# A helical minibinder against a Psychromonas CIA30 family protein

The binder covered a patch of β-strands ringed by loops on a CIA30 family protein from Psychromonas. The strands offered hydrophobic and basic side chains, and a short helical segment exposed a methionine at one edge. The binder had 71 residues in three helices, the first lying across the patch. All structures and binding changes here were predicted by a model, and none was measured.

Target sequence, possibly one domain of the protein: MNFLNMKYVLILVIIMTNINHSLAEEINFKSKQFSNRWQTVNDSVMGGISRSKISIENNIVSFSGQLSFENNGGFASARYILNKPIAAKDKVSITFKGDNRRYQLRLRTNTGPGAIAYKVDFYAPANNWNSLIFKKNDFIPTYRGTTVDDAPPLNLADVKQISLMIADKQLAAFRLKISQIGFL

Starting binder: MSPKVMEFRFQVAELFVYHGEDVKDLVEQYIKLRDELIEKLDNGEITDEEFIRKIRELIKKWFEKKEKENN

Backbone model:
């Protein structure tokens, strides 16, 4: 029976994480130089009063605000418009620290109206940094509110916009911290 | 409210942001229709698909009218 010594298992994990990190293409979304590429899209554009903001401090992006059901509201979002194309990659990584709420990571390959959005939901625990890796096929293509079974395959090199969204039907203040989004 | 309807409403919000002030009158018409339809949706009087269809028709007709006025 082959037993892995914990020392060698730990070394292998460290090597594997370093290799994956060096191959990742990180998005420069947390630089104050590019802070104008963030835009909130909240239900206020259609009469609601939910609020959100993006703040950047110590290379950490905070997406925070408060949902309201008033005037048939209930969502908040923030989007980052990429400043350059991403090299062809297969996976999206995100490192975050949340508030025990569910968020969406959303991708668009077109910034105009009527484009397909590719989305995944994730749970963001409080108190600790967590990382998730999504395959490009984990994203659910949506168009006009419905899943699009015959959507074009998601090509990460075509991504022009990344968004964070919350619509989890809770009215408490929300806060999601993001330290890294990358393509790998 | 169902995830399908919420997703549709968010995508309408993105449309309004894209067009900006050019669709101010459409936004006002949308809010009135949405509030009526949400009450019916919550009461079970219409389906998610009917909600989406009626809003799509409002938006389609508004842009068709604007296009004819510009020609």
């Amino acid at each position: 029976m082959n037993f892995l010594n914990m020392k060698y298992v730990l070394i292998l994990v460290i090597i594997m994480t370093n290799i994956n990190h060096s191959l990742a293409e990180e998005i420069n979304f947390k630089s104050k130089q590019f802070s104008n590429r963030w835009q909130t899209v909240n239900d206020s554009v259609m009469g609601g009063i939910s609020r959100s903001k993006i703040s950047i401090e110590n290379n950490i992006v905070s997406f925070s605000g408060q949902l309201s059901f008033e005037n048939n509201g209930g969502f908040a979002s923030a989007r980052y418009i990429l400043n350059k194309p991403i090299a062809a990659k297969d996976k999206v990584s995100i490192t975050f620290k949340g508030d025990n709420r569910r968020y969406q990571l959303r991708l668009r390959t077109n910034t105009g109206p009527g484009a397909i959005a590719y989305k995944v939901d994730f749970y963001a625990p409080a108190n600790n940094w967590n990382s998730l890796i999504f395959k490009k096929n984990d994203f659910i293509p949506t168009y006009r509110g419905t899943t699009v079974d015959d959507a074009p395959p998601l090509n990460l090199a075509d991504v022009k916009q990344i968004s964070l969204m919350i619509a989890d039907k809770q009215l408490a203040a929300f806060r999601l911290k993001i330290s890294q989004i990358g393509f790998l | 409210m169902s995830p399908k309807v919420m997703e549709f409403r968010f995508q309408v919000a993105e449309l309004f942001v894209y067009h900006g002030e050019d669709v101010k009158d459409l936004v006002e018409q949308y809010i009135k229709l949405r509030d009526e339809l949400i009450e019916k949706l919550d009461n079970g009087e219409i389906t998610d698909e009917e909600f989406i269809r009626k809003i799509r028709e409002l938006i389609k007709k508004w842009f068709e009218k604007k296009e004819k006025e510009n020609n």

Each round was compared with the baseline, the best design up to that point.

## Helix 1 over the strands and the Asn72 loop

Round 1 introduced p.Phe10His, and computed binding went down sharply. In the middle of helix 1, Phe10 had rested against the target's Phe75, Ser77, Arg106 and Met165. Histidine hydrogen-bonded to Ser77 but no longer packed against Arg106. A smaller, polar ring was probably a poor fit for this largely hydrophobic site.

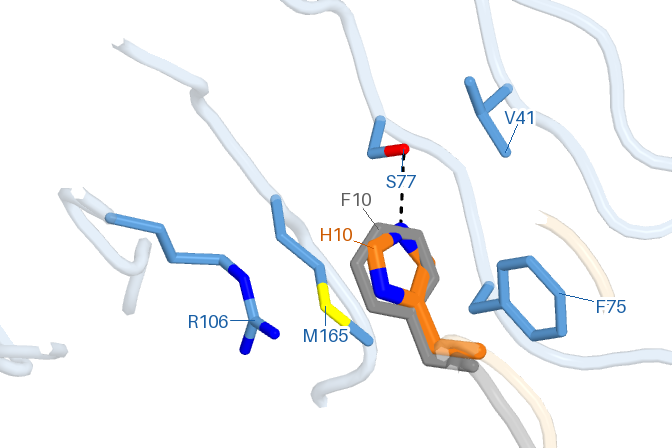
The p.Phe10His site near target Phe75, Ser77, Arg106 and Met165, with the old side chain gray, the new one orange and target residues blue. Here and below, any dashes link polar atoms that lie close in one sampled model; a bond that most other predictions lack is treated as absent in the text.

In round 2, the neighboring p.Arg9His gave a predicted gain and became the baseline. Arg9 had hydrogen-bonded to the backbone of target Asn72, whereas histidine only grazed Met46 and Phe75. Binder Met6 picked up contact with Gly74, but other packing was lost, so the contacts did not readily explain the gain.

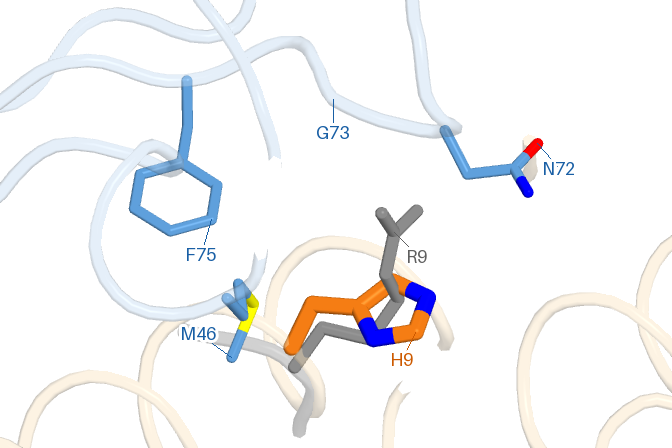
Substitution p.Arg9His with target Met46, Asn72, Gly73 and Phe75.

## Helix 1 and the basic patch

The calculation strongly disfavored p.Glu7Tyr in round 3. Glu7, early in helix 1, had formed salt bridges with target Arg106 and Lys119 and a hydrogen bond with Thr142. The binder now adopted another pose, with Tyr7 against Gln39 and Val41 and bonded to the backbone of Thr40 and Asn42. The acid had probably helped fix the helix's position.

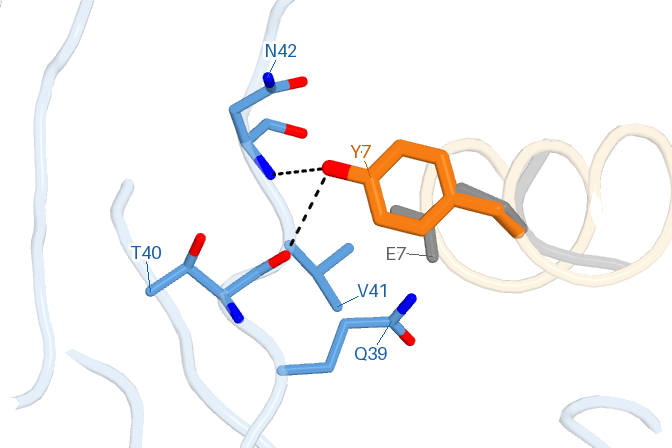
Substitution p.Glu7Tyr, with the old binder laid onto the new pose, near target Gln39, Thr40, Val41 and Asn42.

Round 4 tested p.Glu7Gln, which also brought a large predicted loss. The model could not place this binder reliably. Glutamine has nearly the shape of glutamate but cannot form its salt bridges, which suggested that the negative charge mattered.

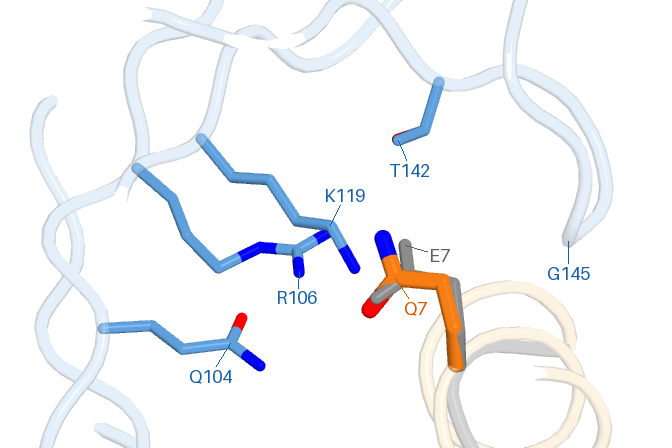
Substitution p.Glu7Gln, laid onto the earlier design's pose, with target Gln104, Arg106, Lys119 and Thr142.

With p.Gln11Lys in round 5, the binder was much less likely to bind, by the model. One helical turn beyond Glu7, Gln11 had hydrogen-bonded to target Thr142 and the backbone of Arg144 and Gly145. Lysine exchanged those bonds for one to the Ala115 backbone and brought its positive charge close to Arg106 and Arg108. Both repulsion and the missing loop bonds plausibly contributed.

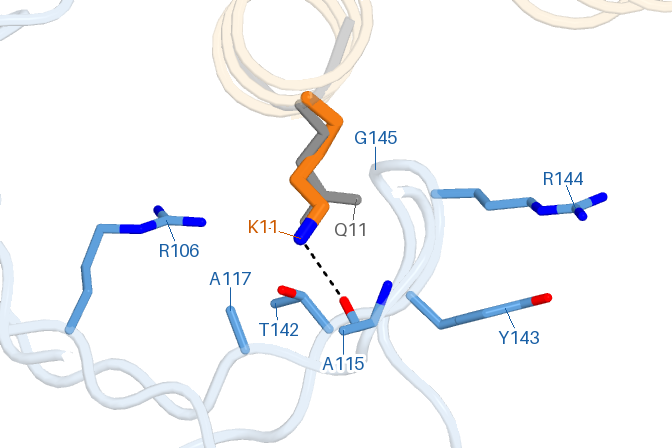
Substitution p.Gln11Lys with target Arg106, Ala115, Thr142, Arg144 and Gly145.

## Helices 1 and 3 around the Arg144 loop

Round 6 combined p.Phe8Leu/p.Glu14Phe/p.Arg56Lys, and computed binding fell steeply. No dependable pose emerged. On helix 1, Phe8 had lain against target Arg144 and Gly145, and Glu14 had paired with Arg108. Arg56, on helix 3, had bonded to the Arg144 backbone. Removing the Glu14 salt bridge was a plausible cause, but the substitutions could not be separated.

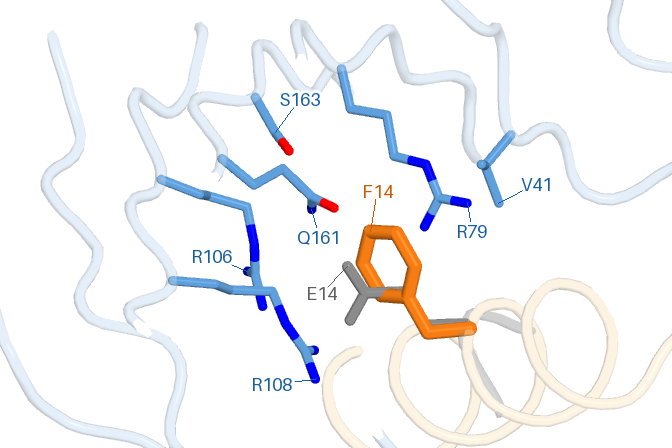
Substitution p.Glu14Phe, laid onto the earlier design's pose, with target Arg79, Arg106 and Arg108.

The calculation favored p.Pro3Asp/p.Gln11Glu/p.Ile52Lys in round 7, and all three entered the baseline. Neither Pro3, at the start of helix 1, nor Ile52, on helix 3, had made steady contact. Asp3 now formed a salt bridge with target Lys169, and Lys52 hydrogen-bonded to Thr146 and the Gly145 backbone. Glu11 kept the backbone bonds to the loop and paired with Arg106, while binder Glu7 let go of Arg106 and Thr142 and reached Gln104. Added acids seemed to suit this basic surface, though the round credited no single substitution.

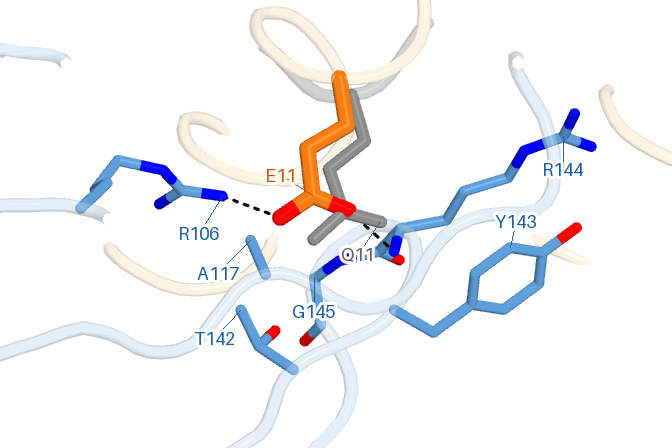
Substitution p.Gln11Glu with target Arg106, Thr142, Arg144 and Gly145.

## The edges of the interface

In round 8, p.His19Phe left computed binding essentially unchanged and was not kept. At the far end of helix 1, histidine had only brushed target Pro113, and phenylalanine packed against it. Aromatic rings often sit well on proline, but this contact was perhaps too peripheral to matter.

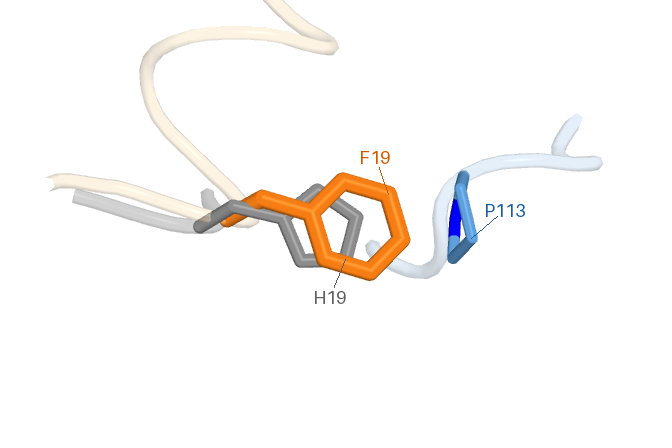
Substitution p.His19Phe beside target Pro113.

Round 9 brought p.His9Gln, a predicted gain that was carried forward. In this baseline His9 had packed against target Phe75. Glutamine instead leaned on Met46 and restored the hydrogen bond to the Asn72 backbone, while binder Phe8 gained contact with Gly145. Arginine had made that bond too, so the bond alone was no explanation. The site may have preferred a shorter, uncharged side chain, especially one that could still reach the loop.

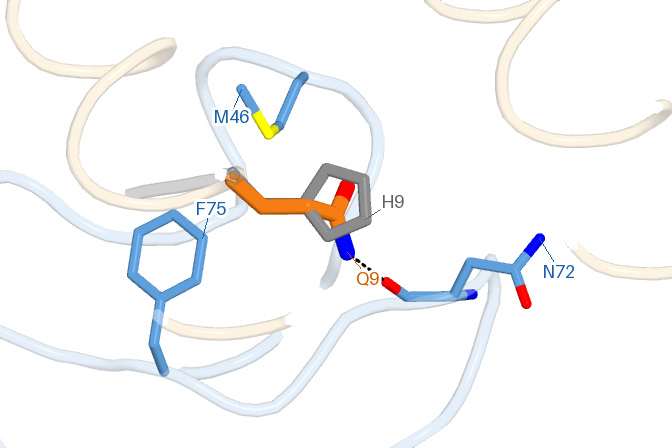
Substitution p.His9Gln with target Met46, Asn72 and Phe75.

The model was indifferent to p.Arg56Val in round 10, so the baseline stood. Arg56 had reached from helix 3 to hydrogen-bond with target Thr146 and the Arg144 backbone. Valine simply packed against Arg144, and binder Lys52 took up a bond to Thr146. That compensation, or having less positive charge beside Arg144, may have offset the lost bonds.

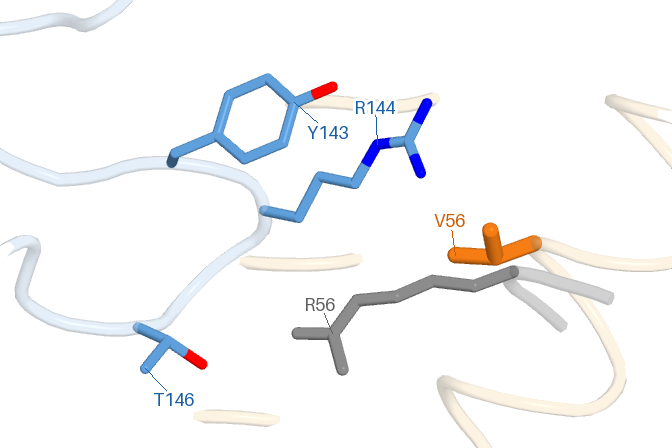
Substitution p.Arg56Val with target Tyr143, Arg144 and Thr146.

## Along helix 1

Round 11, p.Glu7Gln/p.Val17Leu/p.Tyr18Gln, was disfavored by the calculation. The binder held a pose this time, with Gln7 still bonded to target Gln104, but the salt bridges Glu7 had made in this baseline to Arg106 and Lys119 were gone. Farther along the helix, Leu17 kept contact with Val41 and traded Val45 for Arg79. Tyr18 had covered Thr111, Gly112 and Pro113, whereas glutamine packed and bonded only at Gly112. The loss agreed with round 4, although reduced hydrophobic packing could also have contributed.

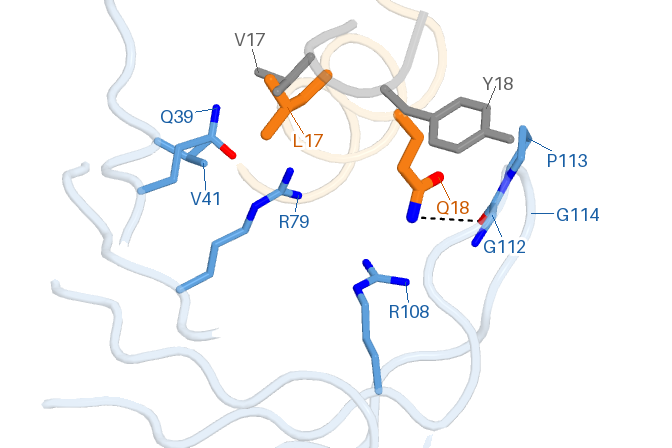
Substitutions p.Tyr18Gln and p.Val17Leu with target Val41, Arg79, Gly112 and Pro113.

Computed binding held about level with the reversion p.Glu11Gln in round 12, and glutamate stayed. Glutamine gave up the salt bridge with target Arg106 but retained the hydrogen bonds to Thr142 and the backbone of Arg144 and Gly145. These shared bonds, which lysine had lacked, appeared more important than a negative charge. Glu11 alone was therefore unlikely to explain round 7.

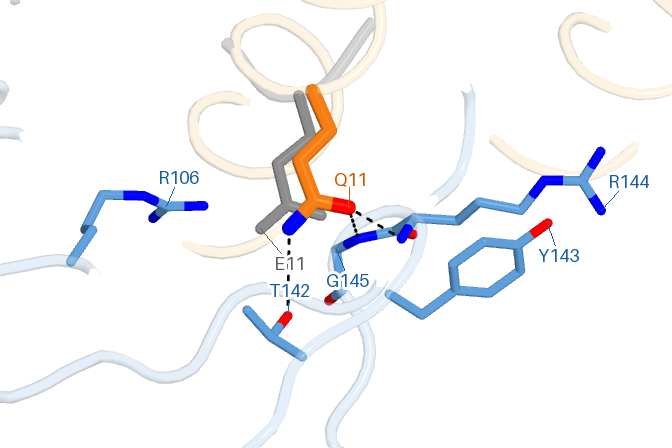
Substitution p.Glu11Gln with target Arg106, Thr142, Arg144 and Gly145.

## The flanking loops and the Met46 segment

Round 13 applied p.Tyr18Gln/p.Asp35Tyr/p.Ile59Lys, for a large predicted loss. The model settled on no reliable arrangement. Previously, Tyr18 had lain on the target's Pro113 loop, Asp35 on helix 2 had hydrogen-bonded to Asn72, and Ile59 on helix 3 had just reached Arg144. Gln18 had now appeared in two disfavored combinations, but never alone, so its share remained uncertain.

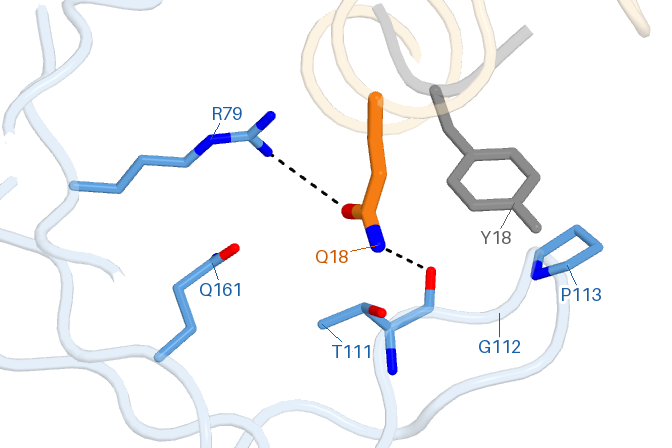
Substitution p.Tyr18Gln with target Thr111, Gly112 and Pro113.

By the model, p.Phe16Asn made the binder far less likely to bind in round 14, and its placement became uncertain. Phe16, on helix 1, had packed against target Val45 and Met46, the latter also contacted by binder Val12, Ala13, Tyr30 and Ile31. A small polar amide probably could not complete this hydrophobic cluster, and asparagine also tends to weaken helices.

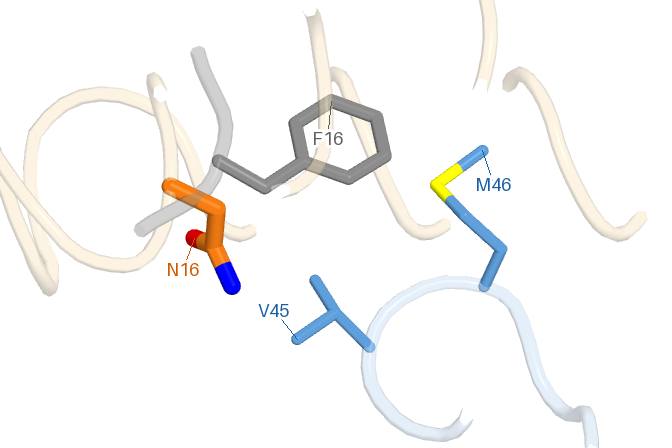
Substitution p.Phe16Asn with target Val45 and Met46.

In round 15, p.Lys52Met made no appreciable difference to computed binding and was not adopted. On helix 3, packing against target Gly145 replaced the lysine's hydrogen bond to that residue's backbone. A long side chain seemed to serve here with or without charge.

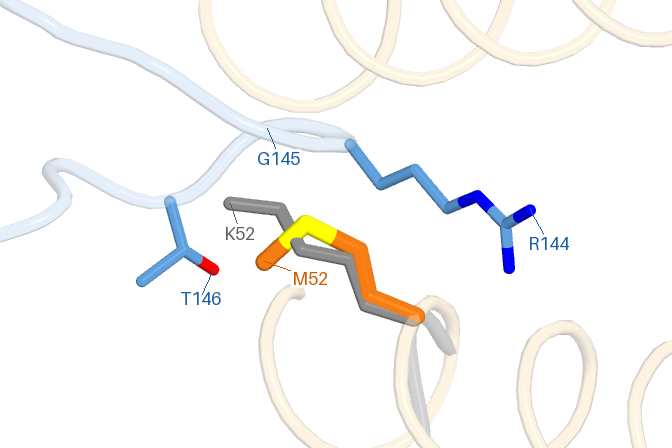
Substitution p.Lys52Met with target Arg144, Gly145 and Thr146.

## What the target wants from a binder

The best design came from round 9 and differed from the start by p.Pro3Asp/p.Arg9Gln/p.Gln11Glu/p.Ile52Lys. Its interface was modelled with confidence, and its predicted gain over the start was large.

Final binder: MSDKVMEFQFEVAELFVYHGEDVKDLVEQYIKLRDELIEKLDNGEITDEEFKRKIRELIKKWFEKKEKENN

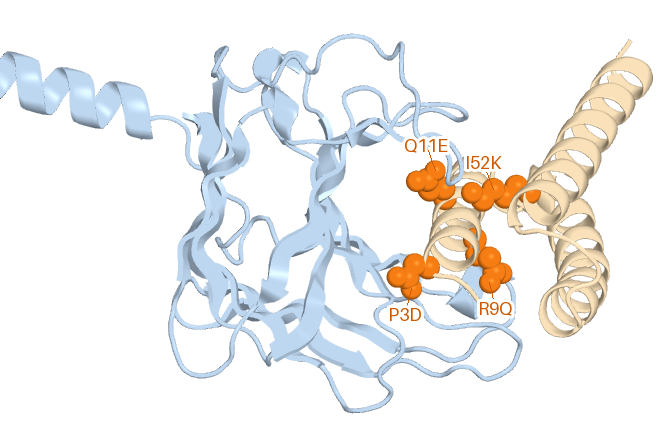
The final complex, with the target pale blue, the binder pale orange and side chains that differ from the start as orange spheres.

The predictions favored an interface carried by helix 1, with phenylalanine at binder position 10 against target Phe75 and Met165, and at 16 against Val45 and Met46. They favored glutamate at 7, facing Arg106 and Lys119, glutamate or glutamine at 11 to bond with the Arg144 loop, and glutamine at 9 between Met46 and Asn72. Asp3, Glu14 and Tyr18 looked worth keeping, though each was changed only in combination. Positions 19, 52 and 56 tolerated the hydrophobic replacements tried.

The changes to avoid, by the model, were polar residues at 10 or 16, loss of the acid at 7, and a positive charge at 11 beside the target's arginines.